# Side-chain requirements of a nanobody interface with a PqqD family protein

The target was a PqqD family protein from Pseudorhodoplanes sp.: MSVTAVGTTGVGVTVDSVLVRDMTVAAAPIDSGVAVLDLRAGNYVALNAVAGEIWFMLSEPRRVNEIFDILAADYGVGRATLLRDVLPFLQTLVDKRLVRPLDRSEIR

The starting binder was a nanobody of 113 residues: DVQLQASGGGSVQAGGSLRLSCVASQNNVSLNNAGWYRQVPGSQRERVALIDEDIILYAGSVEGRFTISRDNAKNSIYLQMNNLKPEDSAVYYCRALLRRSYWGQGTQVTVSS

Here is the predicted structure of the unmutated complex.
């Protein structure tokens, strides 16, 4: 009986989703990662080195599978780990509105 | 296919300067997401300087001393490294991010005290 995802407005991130970072979010370097200012909450969100790399990949629209391919090539991360760790992380970024999915009208 | 050629490394005393160059030699590479990384043996590669579209980001350890620049007409990025310190010693790699990462072969920077 628990909370149920709402139809099209609650569609989760999949490997075929095309994502792009929200243009109203600011970023600054910290140590080996990046701090992202969440304007809606007024706090910084710290991303570690790998999370920061994903953030920079999203300067332009990218399919989640492309993000996976880059991470696998650069860091040797297997697909099981990508699905377990990175996909939920991408969902979190979308839920916090730091990243937005493009709908069909925005994708060729 | 994209090839990146990094050059400009060498040995220098602390306080000195070096300028690294990285040239993309094929297919008019977009340098909208490109940068410099460095690695010492036994450690992970770390981001030193990045061009993110028109925004430039530096690692805190090099901010104020290093300057990244881009020359799209020459398909090149550069890293001017001033006031070098022994802890800056590493192999420096350039990277261009397109559909995948393209990495240069690395150029050694050695800073003696």
């Amino acid at each position: 009986m628990s909370v149920t995802a709402v139809g099209t407005t609650g569609v989760g991130v999949t490997v075929d989703s095309v994502l792009v970072r929200d243009m109203t979010v600011a970023a600054a370097p910290i140590d080996s990662g990046v701090a992202v200012l969440d304007l809606r909450a007024g706090n910084y969100v710290a991303l570690n080195a790998v999370a920061g790399e994903i953030w920079f990949m999203l300067s332009e629209p990218r399919r989640v599978n492309e993000i996976f391919d880059i991470l696998a090539a650069d860091y040797g991360v297997g697909r099981a780990t990508l699905l377990r760790d990175v996909l939920p992380f991408l969902q979190t970024l979308v839920d916090k509105r730091l990243v937005r999915p493009l709908d069909r009208s925005e994708i060729r | 296919d994209v090839q990146l050629q990094a050059s400009g490394g060498g040995s220098v005393q602390a306080g000195g300067s070096l300028r690294l160059s990285c040239v993309a030699s094929q297919n008019n590479v977009s340098l909208n997401n490109a940068g410099w990384y460095r690695q010492v043996p036994g450690s992970q590669r770390e981001r030193v300087a990045l061009i993110d579209e028109d925004i430039i980001l530096y690692a805190g350890s090099v901010e104020g001393r290093f300057t990244i620049s881009r020359d799209n007409a020459k398909n090149s990025i550069y890293l001017q490294m001033n006031n070098l310190k022994p802890e800056d010693s590493a192999v420096y790699y350039c990277r261009a991010l397109l559909r995948r990462s393209y990495w240069g072969q690395g150029t050694q920077v050695t800073v003696s005290s």

The site comprised a helical face bearing target E53, F56 and M57, flanked by target R21 and the A27–P29 strand on one side and target R62, I70 and D74 on the other. All structures and binding effects described here were computed, not measured.

Numbering is sequential along each chain and follows no antibody scheme, and residues belong to the binder unless marked as the target's. Each design was compared with its parent sequence, the best obtained up to that point.

## CDR3 and CDR2 on the helical face

L97M yielded a binder predicted to grip the target far less firmly than the starting sequence. In CDR3, L97 had rested against target M57, whereas the methionine variant could not be placed reliably. Both side chains are hydrophobic, so the branched shape of leucine may have mattered.

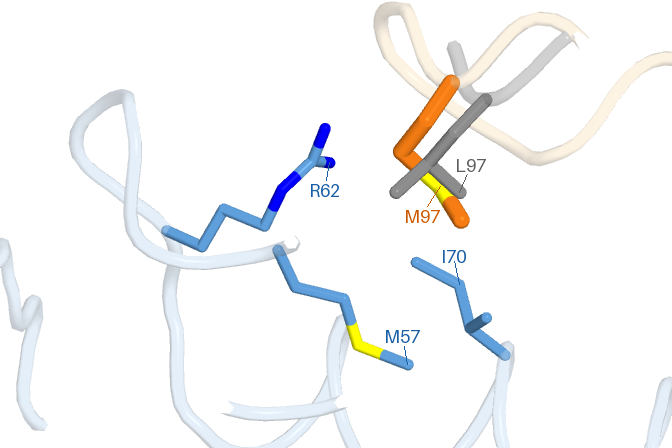
L97M beside target M57, R62 and I70, with the old side chain gray, the new one orange and target residues blue. These views use one predicted model apiece and draw its polar contacts as dashes; the text goes by what most predictions agree on, which may be fewer bonds.

E53A was expected to make binding neither appreciably stronger nor weaker, and was not retained. Binder E53, in CDR2, had lain near the similarly charged target E60, while alanine made no stable contact. Any repulsion between the two acids apparently cost little.

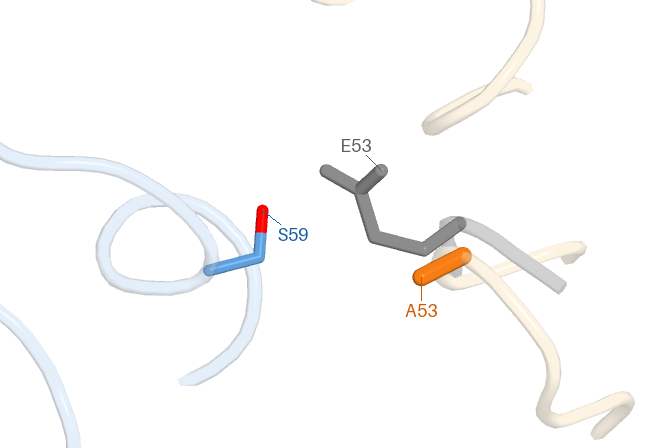
Binder mutation E53A beside target S59.

Predicted affinity for the combination of L50R, D52E and S101T was compromised. L50 and D52 had lain against target F56, D52 had formed a salt bridge with target R21, and S101 had hydrogen-bonded to target D74. No dependable pose emerged for the variant. Placing a charged arginine against the aromatic ring was one plausible cause, though it was not tested alone.

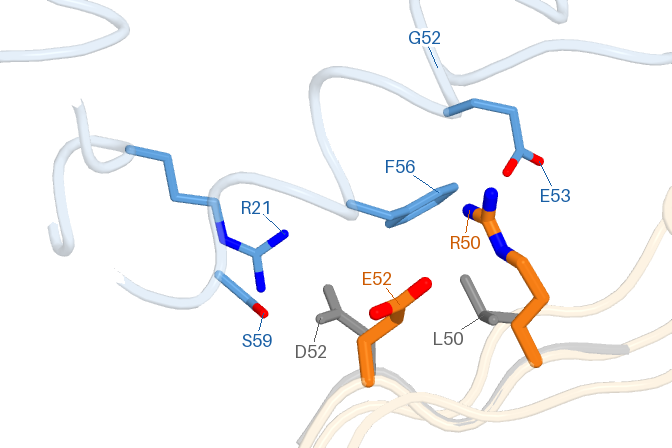
D52E and L50R laid onto the parent pose, with target R21, G52, E53, F56 and S59.

Modelling placed E53D about level with the parent sequence, which was kept. The shorter acid no longer approached target E60 and found no steady partner. As with alanine, removing that close pairing of charges brought no evident benefit.

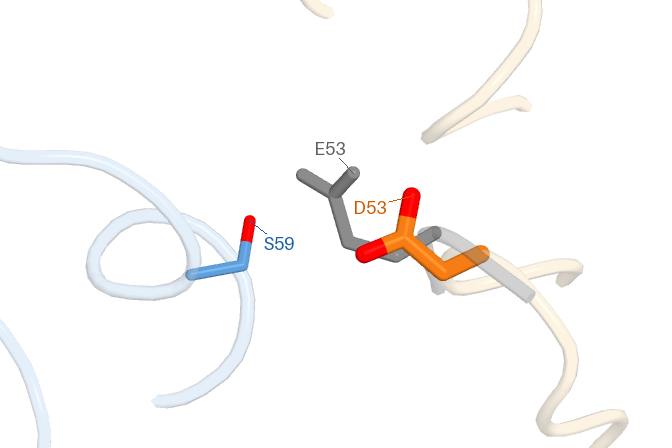
Binder mutation E53D beside target S59.

## The strand edge and the surrounding loops

N28G with L57F gave a binder predicted to hold the target more firmly, and this became the parent sequence. Position 28, in CDR1, made no lasting contact with either residue. In CDR2, L57 had touched target P29 and F56, and phenylalanine extended this to target A27 and A28. The broader ring probably covered the nonpolar patch better, although a contribution from G28 could not be excluded. Binder E53 also ceased to lie close to target E60.

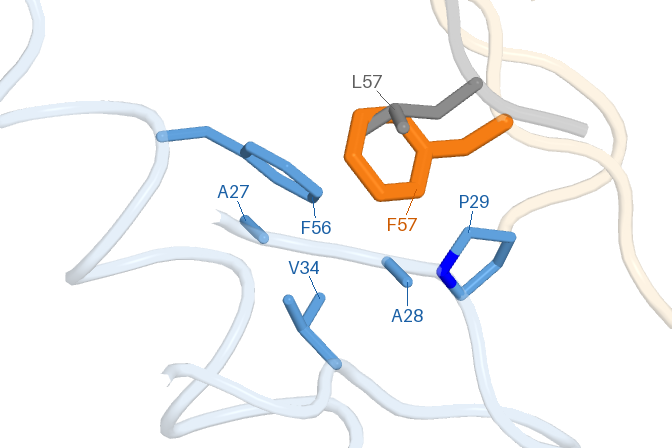
L57F among target A27, A28, P29, V34 and F56.

There was reason to expect that L97W, L98I and S101D together made binding far weaker. The original CDR3 residues had engaged target M57, R62 and D74, respectively, and the variant had no reliable binding geometry. Tryptophan may have been too bulky beside target M57, and aspartate would have faced another acid in target D74.

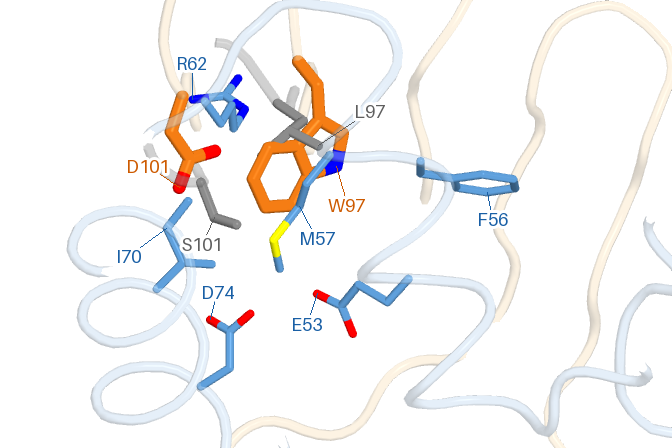
L97W and S101D with target E53, F56, M57, R62, I70 and D74.

For Y58E, computed affinity was reduced. Y58, in CDR2, had only grazed target P29, and glutamate made no persistent contact. Packing was lost between Y37 and target E53 and between F57 and target A28, while new hydrogen bonds joined R47 to the target G33 backbone and the G60 backbone to target D31. The tyrosine may therefore have served mainly to position its neighbours.

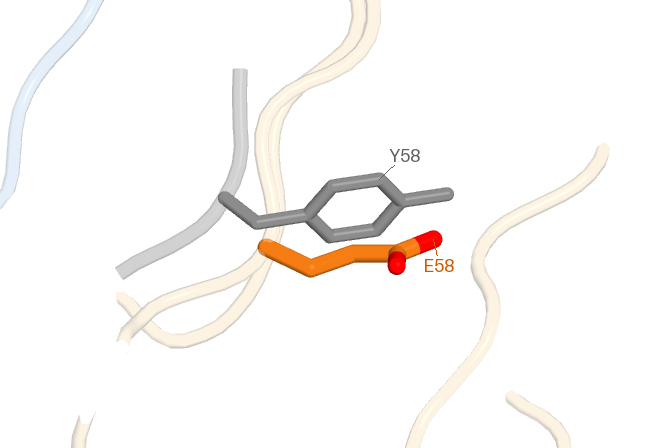
Y58E, with no target residue near enough to be drawn.

The design carrying S30N, A34V and E53G ranked above the parent sequence in predicted binding, and all three mutations were carried forward. In CDR1, N30 formed a hydrogen bond to target E60 that serine had lacked, while position 34 remained without a steady contact. Glycine removed the faint contacts of binder E53 with target R21 and S59. The new bond or altered loop geometry could have helped, but the effects were not separated.

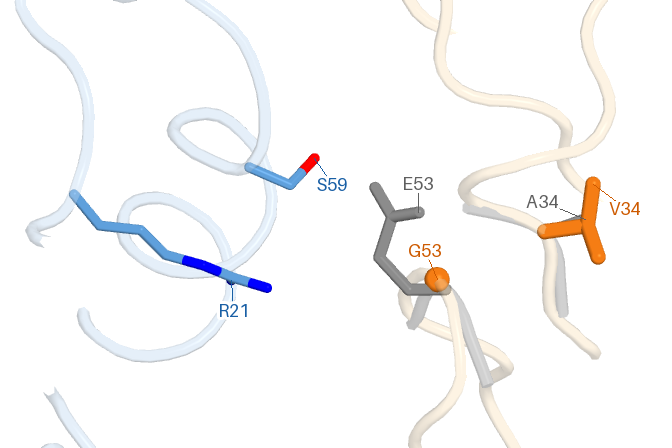
Binder mutations E53G and A34V with target R21 and S59.

D54N produced a binder expected to grip about as firmly as its parent, and aspartate was kept. Neither side chain engaged the target consistently, suggesting that charge at this CDR2 position mattered little in this background.

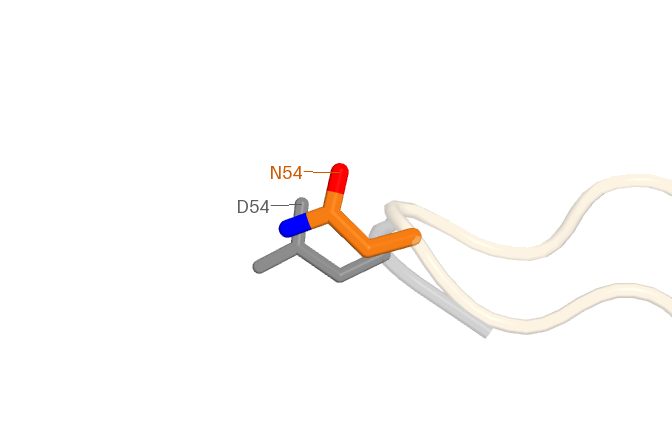
D54N, with no target residue close enough to appear.

## CDR3 against target R62 and D74

Y58Q, R99D and S101G were together predicted to make binding much weaker. Position 58 exchanged a glancing contact with target P29 for one with target D31. The backbone hydrogen bond from position 99 to target R62 disappeared, as did the bond from S101 to target D74. Nearby, L97 left target M57, L98 lost its backbone bond to target R62, and F57 left target A27. New contacts, including one from the L97 backbone to target R62, evidently did not compensate. Added flexibility and a reversed charge may have unsettled CDR3.

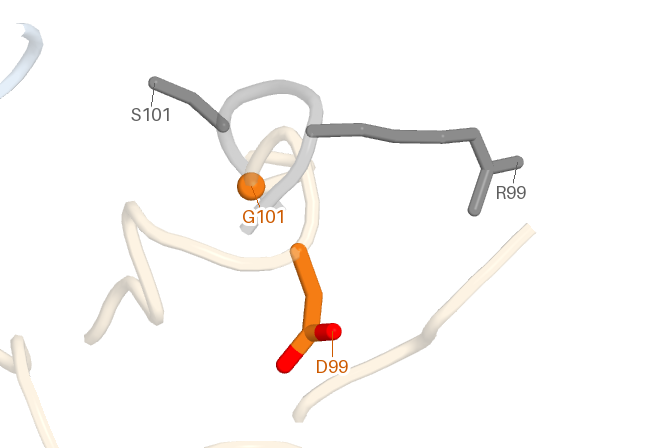
R99D and S101G, with the parent binder laid onto the new pose.

Modelled affinity for F57Y, R95T and S101Y in combination was severely compromised. The binder adopted a different pose, in which Y57 had no stable contact, T95 lay against target P29, and Y101 bonded to the backbone of target A27 and A28 instead of to target D74. R95 had formed salt bridges with both target E53 and D74. Threonine cannot supply that positive charge, which may explain the departure from the original pose.

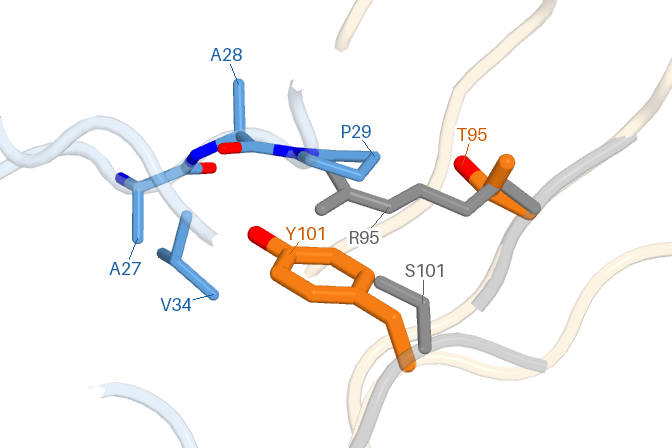
S101Y and R95T with target A27, A28, P29 and V34, the parent binder laid onto the new pose.

## Polar contacts around target R21 and S59

The prediction for D52A placed it above the parent sequence, which it replaced. Alanine gave up the salt bridge to target R21 but still packed against target F56. D54 took over the bridge, I55 came to rest against the same arginine, and N33 gained a hydrogen bond to target S59. A small nonpolar residue probably suited the aromatic surface better, given a neighbouring acid to pair with the arginine.

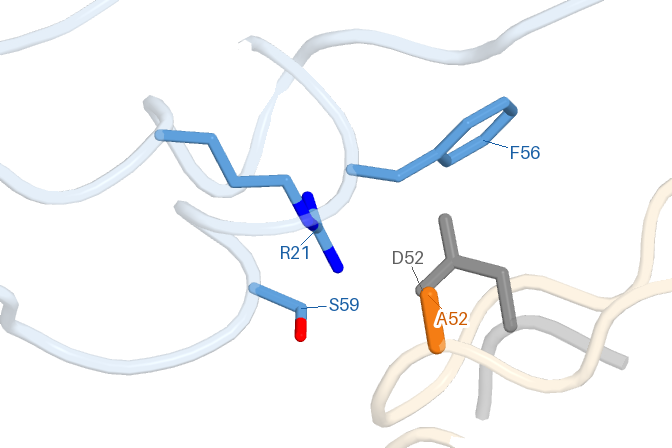
D52A beside target R21, F56 and S59.

N33Q, L98F and R99S yielded a binder modelled to grip about as firmly as the parent, and were not adopted. Q33 kept the hydrogen bond to the target F56 backbone but not that to target S59. F98 preserved the bond to target R62, which runs through the binder's main chain. R99 by then only brushed the target, and serine likewise skimmed target E66 and I70. The main interactions thus seemed to survive.

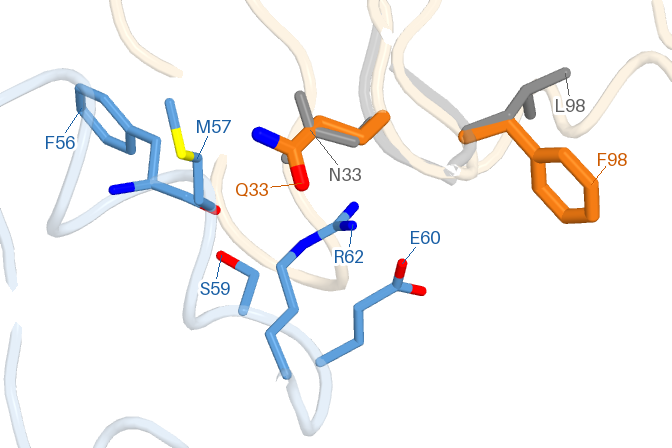
N33Q and L98F with target F56, M57, S59, E60 and R62.

D54S was expected to weaken binding greatly. The salt bridge to target R21 became a hydrogen bond, and F57 lost contact with target A27. Removing this charge had been harmless in D54N, when D52 still paired with the arginine. The contrast suggested that target R21 needed an acidic partner, and that D52A had left this role to D54.

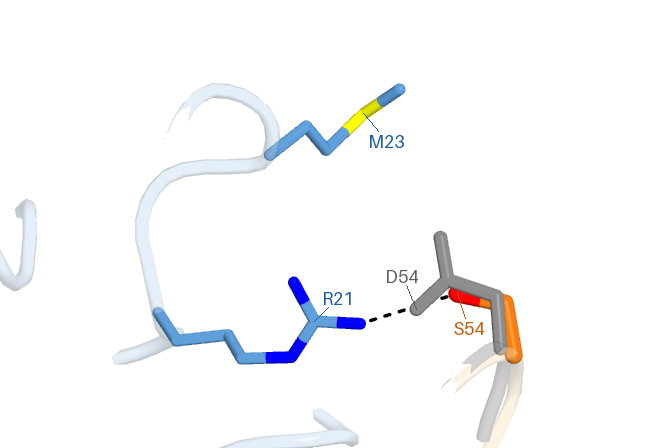
D54S beside target R21 and M23.

Predicted affinity for N33M fell sharply. Asparagine had hydrogen-bonded to target S59 and the target F56 backbone, whereas methionine leaned on target E53 and F56 in a shifted pose. I55 gained packing, but framework residues Y37 and R47 lost theirs against target E53 and F56, respectively. Since glutamine had been tolerated in combination, an amide able to reach the target backbone appeared to be the important feature.

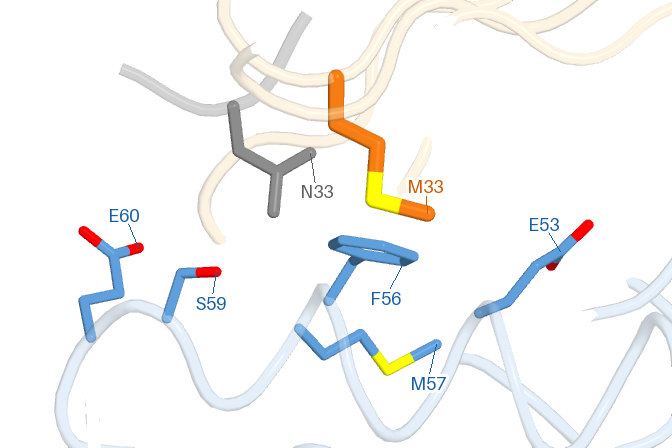
N33M among target E53, F56, M57, S59 and E60.

## The nonpolar patch around target P29

Modelling put the combination of F57V, Y58H and L98I far below the parent sequence. F57 had spanned target A27, A28, P29, V34 and F56, with Y58 just reaching target P29 and the L98 backbone bonded to target R62. Valine would probably cover less of this patch, but without a trustworthy pose the contacts could not establish the cause.

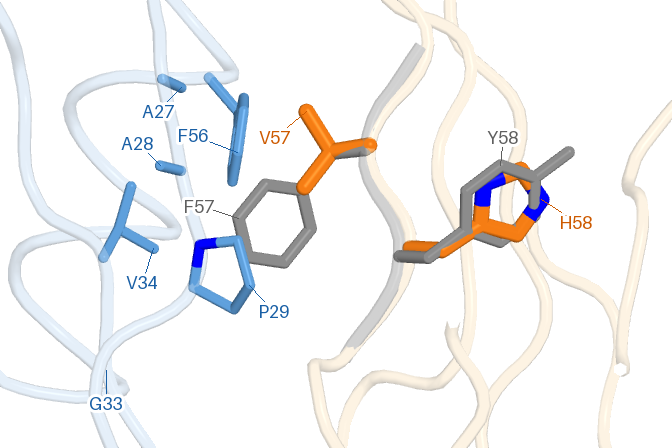
F57V and Y58H laid onto the parent pose, with target A27, A28, P29, G33, V34 and F56.

F57I with L98D gave a binder predicted to hold the target less firmly. Isoleucine retained most of the patch but missed target A27, while D98 kept the backbone bond to target R62. Target S59 bonded to the A52 backbone in place of N33, and I55 gained contact with target F56. Either the shorter reach at position 57 or the new charge at position 98 could have been responsible.

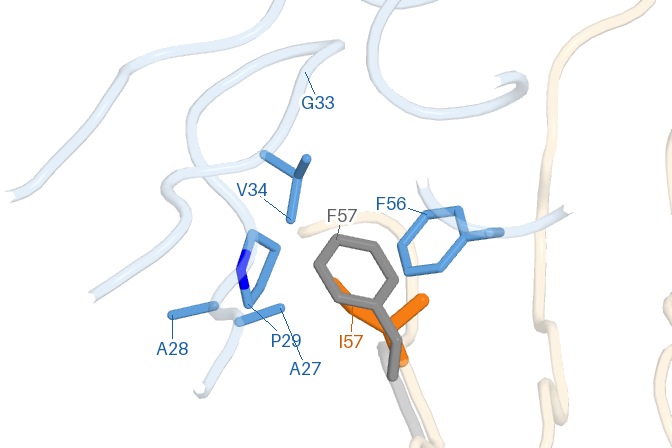
F57I among target A27, A28, P29, G33, V34 and F56.

## The interface as a whole

The best design carried N28G, S30N, A34V, D52A, E53G and L57F. Its interface was modelled with confidence, and its predicted binding was far better than that of the starting nanobody.

Its sequence was: DVQLQASGGGSVQAGGSLRLSCVASQNGVNLNNVGWYRQVPGSQRERVALIAGDIIFYAGSVEGRFTISRDNAKNSIYLQMNNLKPEDSAVYYCRALLRRSYWGQGTQVTVSS

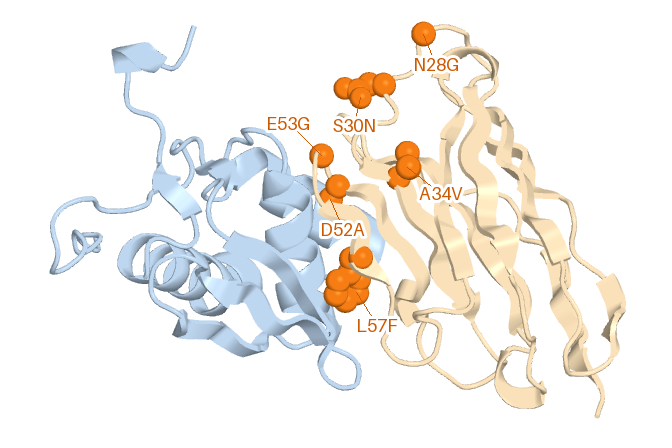
The final complex, with the target pale blue, the binder pale orange and side chains that differ from the start as orange spheres.

The predictions favoured a nonpolar centre of L50, a small A52 and an aromatic F57 around target F56, with the F57 ring extending to target A27. Leucine was preferred at position 97, against target M57, R62 and I70. Around this centre they favoured an acid for target R21, supplied by D54 once position 52 was alanine, and an amide at position 33 for the target F56 backbone. The acidic target E53 and D74 were met by the positive R47 and R95 and the hydroxyls of Y37 and S101, although none of these was tested alone.

The predictions argued against methionine at positions 33 or 97, glutamate at position 58, and leaving target R21 without an acid. Every design that replaced F57, R95 or S101 also fared worse, always alongside other mutations. Binder position 53, by contrast, accepted each substitution tried.